Client: A lone tryptophan marks the site on my target, a response regulatory domain-containing protein from Hyphomicrobiales.

The target sequence is MPRILVVDDEPLISMMVEDWLTELGCEVVGPVRSVADGIEFATAAALDGAILDIRLGDGDSYPLARALLSRGIPFAFATGQGDGGLEADFENQLILMKPFDFASVQDVVGKLLASQVTP

The starting minibinder is SEEAEAIAELMEEAARGLLSSEEIREKVEFVKNKFGISDEAADAFERFLKFLRFSGYISPRLRDRVIRYLQQ

Modelled complex:
Amino acid sequence: MPRILVVDDEPLISMMVEDWLTELGCEVVGPVRSVADGIEFATAAALDGAILDIRLGDGDSYPLARALLSRGIPFAFATGQGDGGLEADFENQLILMKPFDFASVQDVVGKLLASQVTP
Amino acid sequence: SEEAEAIAELMEEAARGLLSSEEIREKVEFVKNKFGISDEAADAFERFLKFLRFSGYISPRLRDRVIRYLQQ
């Protein structure tokens, strides 16, 4: 069962994403709402992937993204209009565009897990 | 319950794309005031419904979880 970290500070959106990942046969790690609550998971938890909202209230999720990159864990950013562009270091990451639906999450998860599995 | 049914119907209408953003705001305000939902929970629900109308999908499990969240 793939283990996916979810970081999003919107409680009902986070709940929706968790429900969809469970329907896709994933185990949700978290969900958590902040860099502070997510950093231990990003640094040390057993993960097969992650979905990171870029904006987390007063900050951004780049510290989590950097931790995941250092561990070789694939992840996607959830981003929307008004969040601005990605930092240059992350411009090649998978993007889950807001507003997203079940099919978009399914597609992103499939791509995350394919990058982990040797073709 | 009457509250749970009203919340569920609103989510189904939103998921089907039947409600404008203004209608969502109005209906959430009505449900908030009628059933005593906190301002914070109602604001989260409004944002969720506006998102849900673009997603086009809500499972019965998620619907029930959202109802429980709002009834706290």
């Amino acid at each position: 069962m793939p283990r996916i970290l979810v970081v999003d500070d919107e409680p009902l959106i986070s709940m929706m994403v968790e429900d969809w990942l469970t329907e896709l046969g994933c185990e949700v790690v978290g969900p958590v709402r902040s860099v502070a609550d997510g950093i231990e998971f990003a640094t040390a938890a057993a993960l097969d992937g992650a979905i990171l909202d870029i904006r987390l209230g007063d900050g951004d999720s780049y510290p989590l993204a950097r931790a995941l990159l250092s561990r070789g864990i694939p992840f996607a950013f959830a981003t929307g209009q008004g969040d601005g562009g990605l930092e240059a270091d992350f411009e090649n990451q998978l993007i889950l565009m807001k507003p997203f639906d079940f099919a978009s999450v399914q597609d992103v998860v499939g791509k995350l897990l394919a990058s982990q599995v040797t073709p | 319950s009457e509250e749970a049914e009203a919340i569920a119907e609103l989510m189904e209408e939103a998921a089907r794309g039947l409600l404008s953003s203004e209608e969502i705001r109005e209906k959430v305000e009505f449900v908030k005031n009628k059933f005593g939902i906190s301002d914070e929970a109602a604001d989260a629900f409004e944002r969720f419904l506006k998102f849900l109308r673009f997603s086009g999908y809500i499972s019965p499990r998620l619907r029930d979880r959202v109802i429980r969240y709002l009834q706290q």

How do they meet?

Consultant: The binder's third and fourth helices cover a hydrophobic patch formed by the target's Leu12, Ile13, Met15, Met16 and Trp20, beside a loop carrying Pro99 and Phe100. The target's acidic Glu10, Glu18 and Asp19 line the rim. All structures and outcomes here are computed, and none has been checked by experiment.

Client: The first trial gives the binder tyrosine in place of Phe48, arginine in place of Ser55 and glutamate in place of Leu62. What happens?

Consultant: Predicted binding is greatly reduced. On helix 3, Tyr48 trades the target's Met16 for Ile13, and Arg55 leaves Trp20 to hydrogen-bond with the Phe100 backbone. On helix 4, Glu62 sets a charge against Met16 and Trp20. Polar groups on this greasy patch are probably costly, though no single mutation can be blamed.

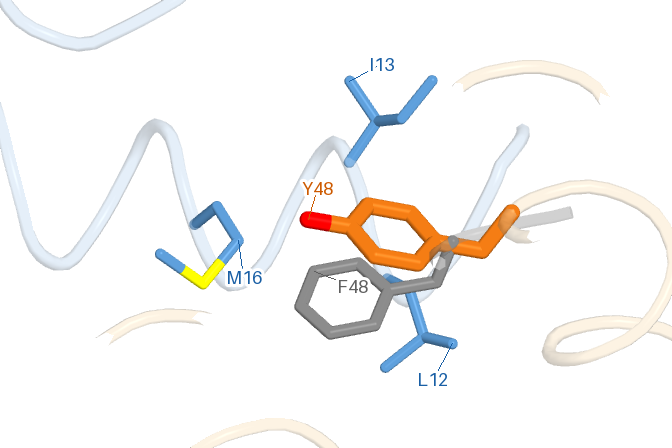
Tyrosine (orange) in place of Phe48 (gray), with the target's Leu12, Ile13 and Met16 in blue. These views use one predicted model apiece and draw its polar contacts as dashes; the text counts only contacts that most of the models share.

Client: Back on the starting design, what about histidine in place of Ser59?

Consultant: Predicted binding is essentially unchanged. This loop serine hydrogen-bonds to the target's Asp19, whereas histidine rests against Asp19 and Glu23. The binder's Leu62 backbone and Arg65 pick up polar links to Asp19, which may compensate.

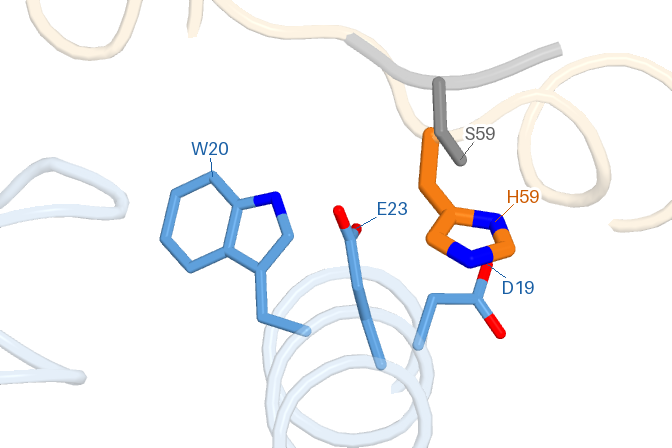
Histidine in place of Ser59, with the target's Asp19, Trp20 and Glu23.

Client: And alanine in place of Ser55?

Consultant: That is a predicted gain, making this the best design so far. Both side chains lie against the target's Trp20, but a methyl group plausibly suits the ring better than a hydroxyl. The binder's neighboring Phe54 also gains contact with the target's Phe100.

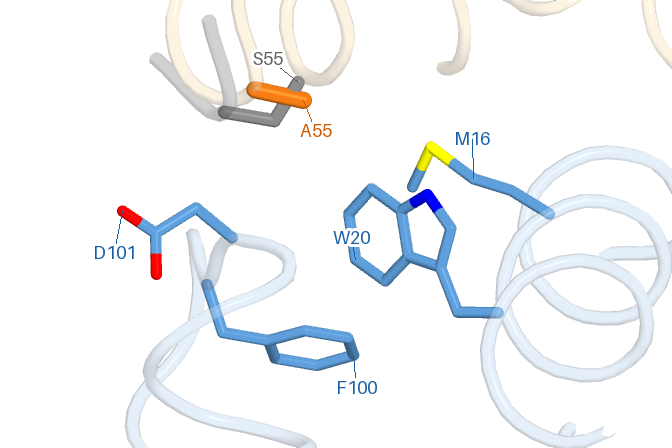
Alanine in place of Ser55, with the target's Met16, Trp20 and Phe100.

Client: Next come phenylalanine in place of Ala44, leucine in place of Lys50 and phenylalanine in place of Tyr69.

Consultant: Predicted binding is improved, and all three are carried forward. On helix 3, Ala44 only grazes the target, while Phe44 settles on its Pro11. Position 50 makes no lasting contact either way, and Phe69 on helix 4 keeps the tyrosine's hold on the target's Pro11, Leu12 and Met15. Added nonpolar coverage is a likely reason, but this trial cannot divide the credit.

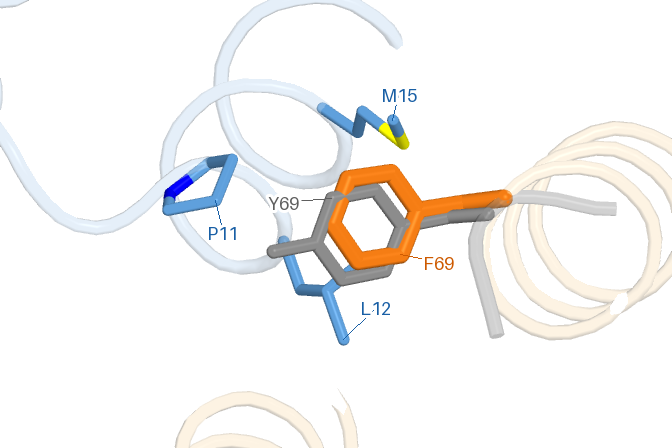
Phenylalanine in place of Tyr69, with the target's Pro11, Leu12 and Met15.

Client: What does tyrosine in place of Phe35 do?

Consultant: It leaves predicted binding about the same, and is not kept. The position lies on helix 2, where neither ring engages the target.

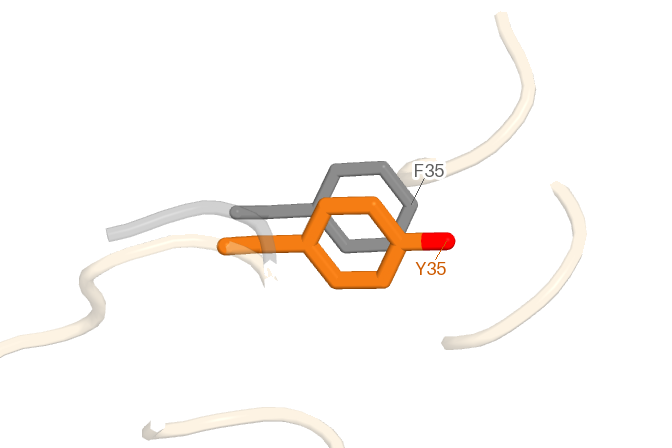
Tyrosine in place of Phe35, with no target residue near enough to draw.

Client: How about tryptophan in place of Phe44, isoleucine in place of Phe51 and arginine in place of Ala55?

Consultant: Together they bring a predicted loss. Trp44 spreads over the target's Glu10, Pro11 and Leu12, and Arg55 forms a salt bridge with Glu23. However, Ile51 gives up the phenylalanine's contacts with the target's Pro99 and Phe100, and the binder's Phe54 loses both too. Letting go of that loop may outweigh the additions.

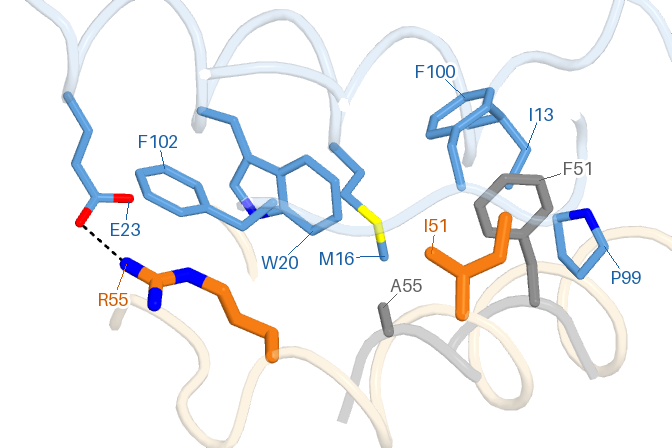
Isoleucine in place of Phe51 and arginine in place of Ala55, with the target's Trp20, Glu23, Pro99 and Phe100.

Client: And asparagine in place of Arg65, on helix 4?

Consultant: The prediction shows no real change, so arginine stays. It leans on the target's Met15 and pairs with Glu18, while asparagine merely brushes Met15. That salt bridge seems dispensable, as ion pairs exposed to water often are.

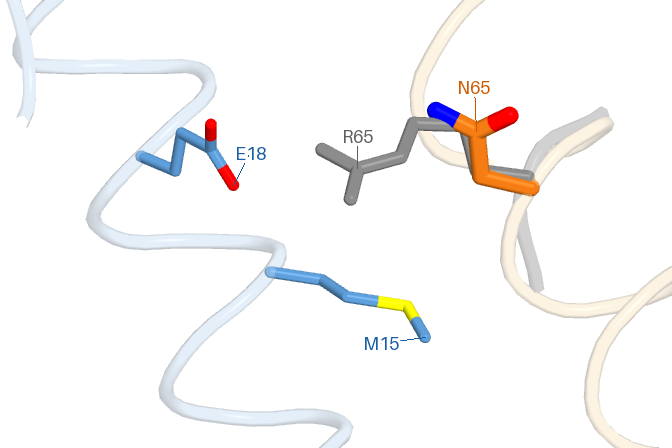
Asparagine in place of Arg65, with the target's Met15 and Glu18.

Client: Suppose we take leucine in place of Tyr57 and glutamate in place of Leu62.

Consultant: The predicted loss is large. The complex has no reliable modelled arrangement, so the new contacts are unknown. In the best design so far, loop residue Tyr57 hydrogen-bonds to the target's Trp20 and touches Phe102, while Leu62 covers Met15, Met16 and Asp19. Glutamate would put a negative charge by the methionines and near Asp19. That makes it a suspect, as in the first trial, though it is not tested alone.

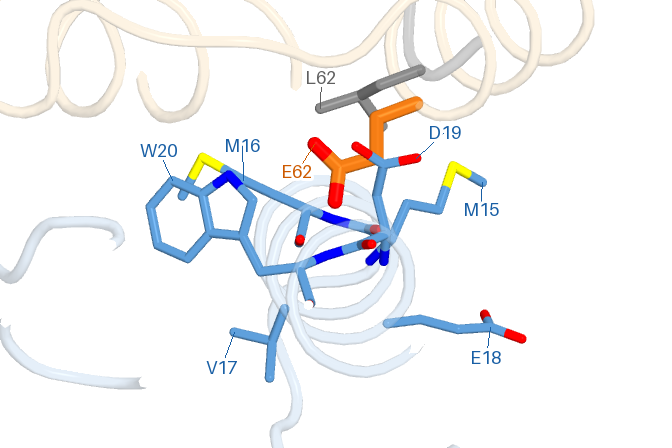
Glutamate in place of Leu62, overlaid on the earlier design's pose, with the target's Met15, Met16 and Asp19.

Client: What about lysine in place of Arg61?

Consultant: Predicted binding holds steady, and the mutation is set aside. Here the helix 4 arginine only skims the target's Asp19 and Thr22. Lysine keeps the charge and a faint contact with Asp19, so little seems at stake.

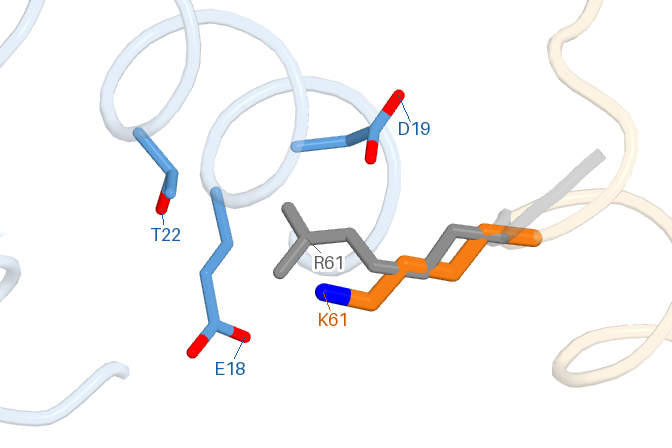
Lysine in place of Arg61, with the target's Glu18, Asp19 and Thr22.

Client: Now methionine in place of both Phe48 and Phe51?

Consultant: Predicted binding is sharply reduced. Met48 still meets the target's Leu12 and Met16, and Met51 keeps Ile13, Met16, Pro99 and Phe100 while adding Lys98. The binder's Phe54 slips off Phe100, but the contacts hardly explain so large a drop. Flexible chains may fill this space less snugly than rigid rings.

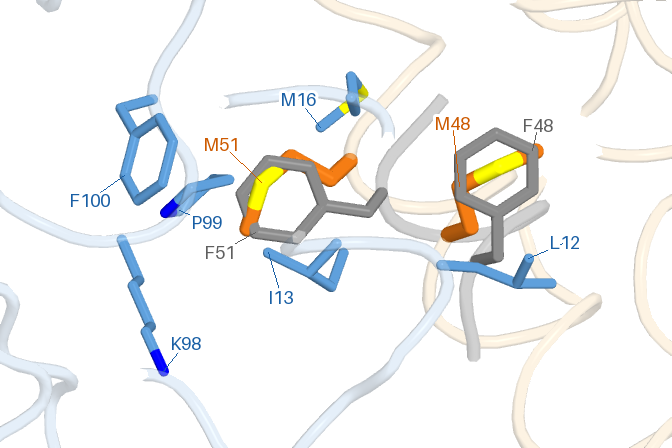
Methionine in place of Phe48 and Phe51, with the target's Leu12, Ile13, Met16 and Phe100.

Client: And alanine in place of Phe44, restoring the original residue?

Consultant: This gives a predicted loss. The ring's contact with the target's Pro11 disappears, and alanine scarcely reaches Leu12. Since nothing else is mutated, Phe44 appears to contribute in its own right, probably by covering the proline.

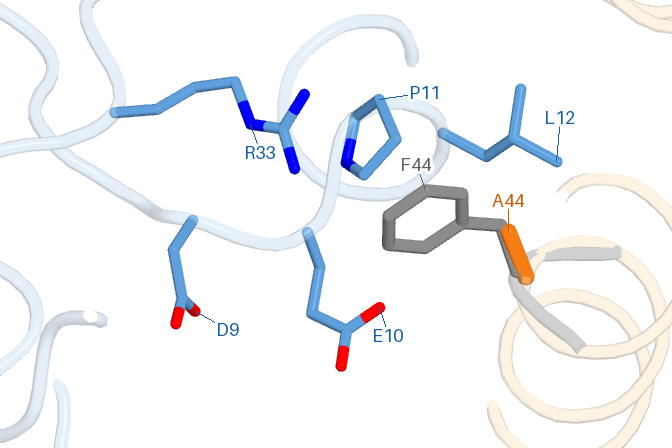
Alanine in place of Phe44, with the target's Glu10, Pro11 and Leu12.

Client: How does tyrosine in place of both Phe48 and Phe51 fare?

Consultant: There is a large predicted loss. Each ring keeps its target partners, and only the contact between the binder's Phe54 and the target's Phe100 goes. Contacts alone say little here, but one or both hydroxyls may be crowded, or buried without a hydrogen-bond partner.

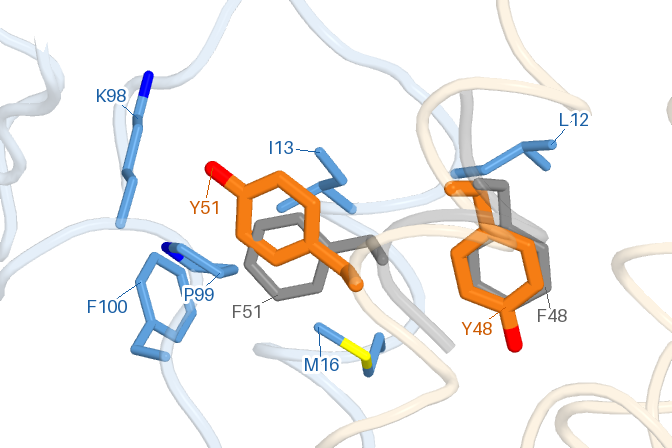
Tyrosine in place of Phe48 and Phe51, with the target's Leu12, Ile13, Met16 and Phe100.

Client: What follows from lysine in place of Tyr57?

Consultant: Predicted binding is effectively unchanged, and tyrosine remains. Lysine loses the hydrogen bond to the target's Trp20 and the packing against Trp20 and Phe102, with nothing steady in exchange. Those contacts apparently matter little, which adds suspicion to Glu62 in its earlier pairing with Leu57.

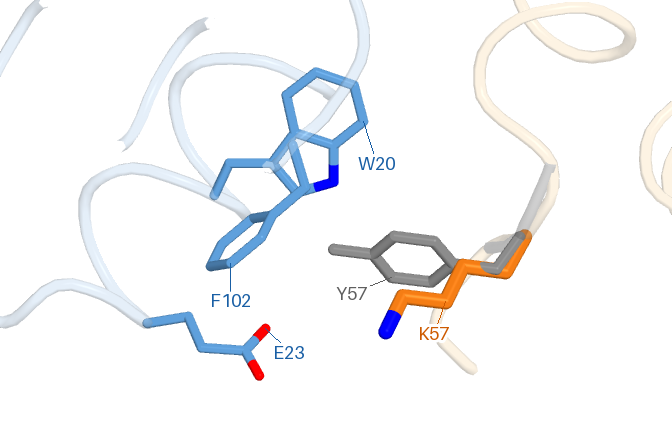
Lysine in place of Tyr57, with the target's Trp20, Glu23 and Phe102.

Client: And leucine in place of Phe54, on helix 3?

Consultant: Predicted binding is reduced. Both residues touch the target's Pro99 and Phe100, so the difference is not in their partners. A flat aromatic face may simply fit that loop better than a smaller, branched chain.

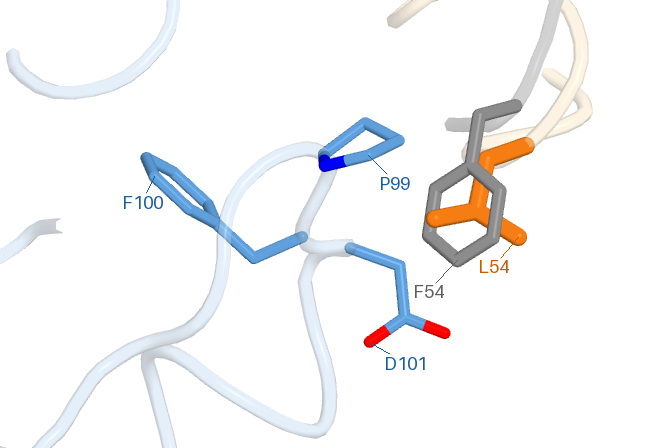
Leucine in place of Phe54, with the target's Pro99, Phe100 and Asp101.

Client: Another trial has histidine in place of Phe45, valine in place of Phe51 and methionine in place of Phe54.

Consultant: The result is a steep predicted loss, with no dependable placement of the binder. Three helix 3 rings go at once: Phe45 from the target's Leu12, Phe51 from Ile13, Met16 and the Pro99 loop, and Phe54 from that same loop. Smaller or more polar replacements probably remove too much packing, but their shares are unknown.

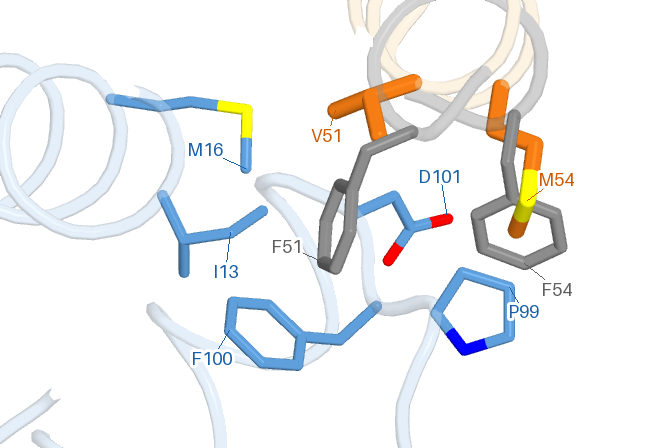
Valine in place of Phe51 and methionine in place of Phe54, with the target's Ile13, Met16, Pro99 and Phe100.

Client: What about asparagine in place of Phe51 and glutamate in place of Tyr57?

Consultant: Predicted binding is improved, and this becomes the best design so far. Asn51 still touches the target's Ile13, Met16 and Pro99, and now hydrogen-bonds to the backbone of Phe100. The binder's Ala55 gains the target's Asp101, while Glu57 has only glancing contact with Trp20 and Phe102. A polar group can suit a hydrophobic site when it finds a partner, so the new bond is a plausible cause, although neither mutation is isolated.

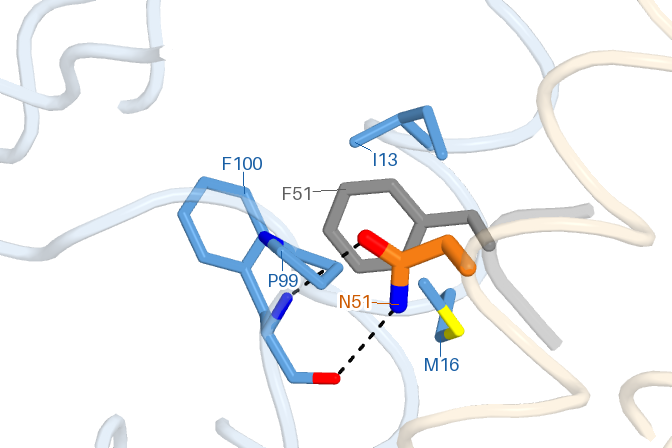
Asparagine in place of Phe51, with the target's Ile13, Met16, Pro99 and Phe100.

Client: From there, tyrosine in place of Phe48 and alanine in place of Asn51?

Consultant: Predicted binding is much reduced, and no trustworthy complex emerges. Alanine cannot make the side-chain hydrogen bond to the target's Phe100, and tyrosine adds a hydroxyl to the ring that sits on Leu12 and Met16. Either could be responsible.

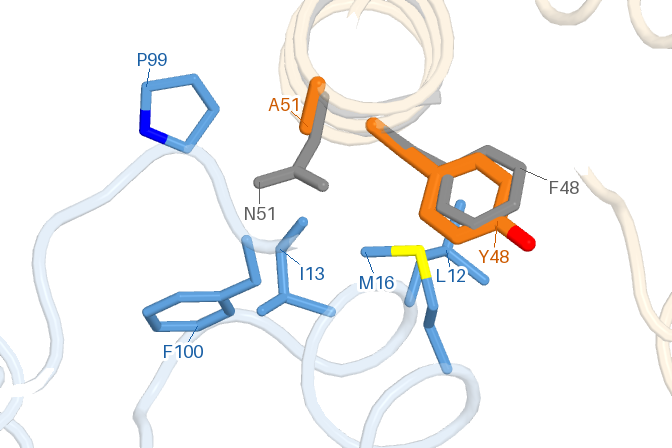
Tyrosine in place of Phe48 and alanine in place of Asn51, overlaid on the earlier design's pose, with the target's Leu12, Met16 and Phe100.

Client: And aspartate in place of Phe44 with isoleucine in place of Arg65?

Consultant: They produce a heavy predicted loss. Phe44 by now spans the target's Glu10, Pro11 and Leu12, whereas Asp44 keeps only Pro11 and brings a negative charge near Glu10. Ile65 retains Met15 but drops the Glu18 salt bridge, and the binder's Phe54 and Leu62 also shed contacts. Since asparagine is tolerated at 65, aspartate seems the likelier cause.

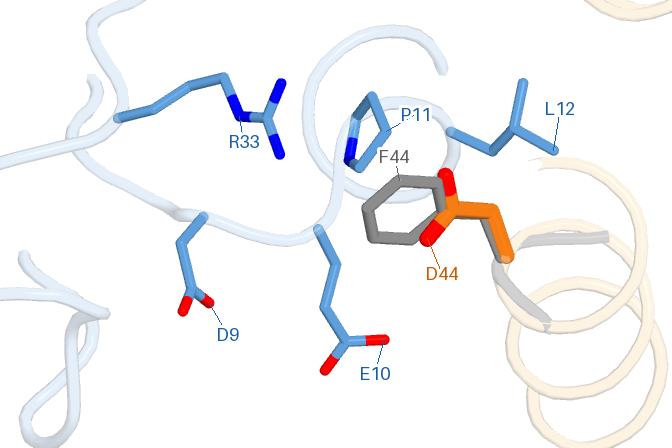
Aspartate in place of Phe44, with the target's Asp9, Glu10, Pro11 and Leu12.

Client: What of alanine in place of Phe44 with glutamine in place of Asn51?

Consultant: Predicted binding is strongly reduced. Ala44 again leaves the target's Pro11 uncovered. Gln51 preserves the bond to the Phe100 backbone, yet the binder's Phe54 loses Phe100 and Asp101, and Ala55 loses Asp101. The longer amide may nudge the helix away from that loop, adding to the cost already seen for alanine.

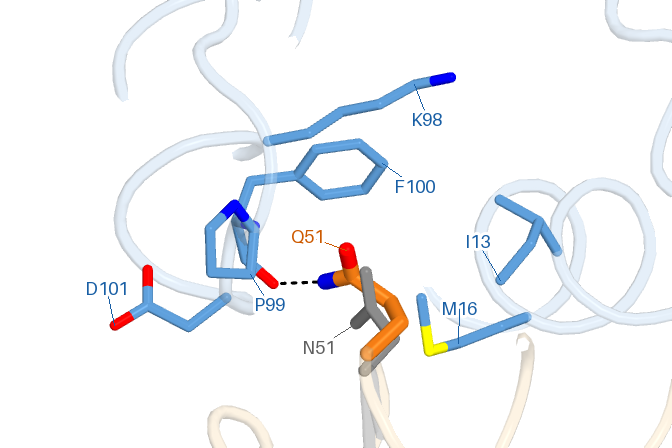
Glutamine in place of Asn51, with the target's Ile13, Met16, Pro99, Phe100 and Asp101.

Client: Which design is best overall?

Consultant: The one carrying Phe44, Leu50, Asn51, Ala55, Glu57 and Phe69. Its predicted binding is greatly improved over the start, with a confidently modelled interface.

Its sequence is SEEAEAIAELMEEAARGLLSSEEIREKVEFVKNKFGISDEAADFFERFLLNLRFAGEISPRLRDRVIRFLQQ

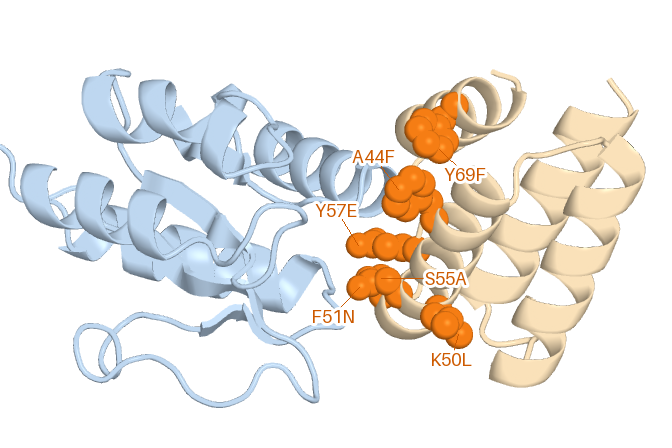
The final complex, with the target pale blue, the binder pale orange and side chains that differ from the start as orange spheres.

Client: So what does this target want from a binder?

Consultant: The predictions favor nonpolar cover for its Pro11, Leu12, Met15 and Met16, supplied by binder phenylalanines at 44, 45, 48 and 69, with Leu62 and Val66. Of these, only Phe44 is tested alone. At the target's Pro99 and Phe100, they favor an aromatic ring at binder position 54 and, with Glu57 alongside, a short amide at 51 that reaches the backbone. Alanine at 55 suits the target's Trp20.

The rim looks more forgiving. Binder arginines pair with the target's Glu10, Glu18 and Asp19, but positions 57, 59, 61 and 65 each accept a substitution with little predicted effect. The predictions argue against shrinking Phe44 or Phe54. On the evidence of combined mutations, they also disfavor acids at 44 or 62, tyrosine or methionine at 48, and arginine at 55.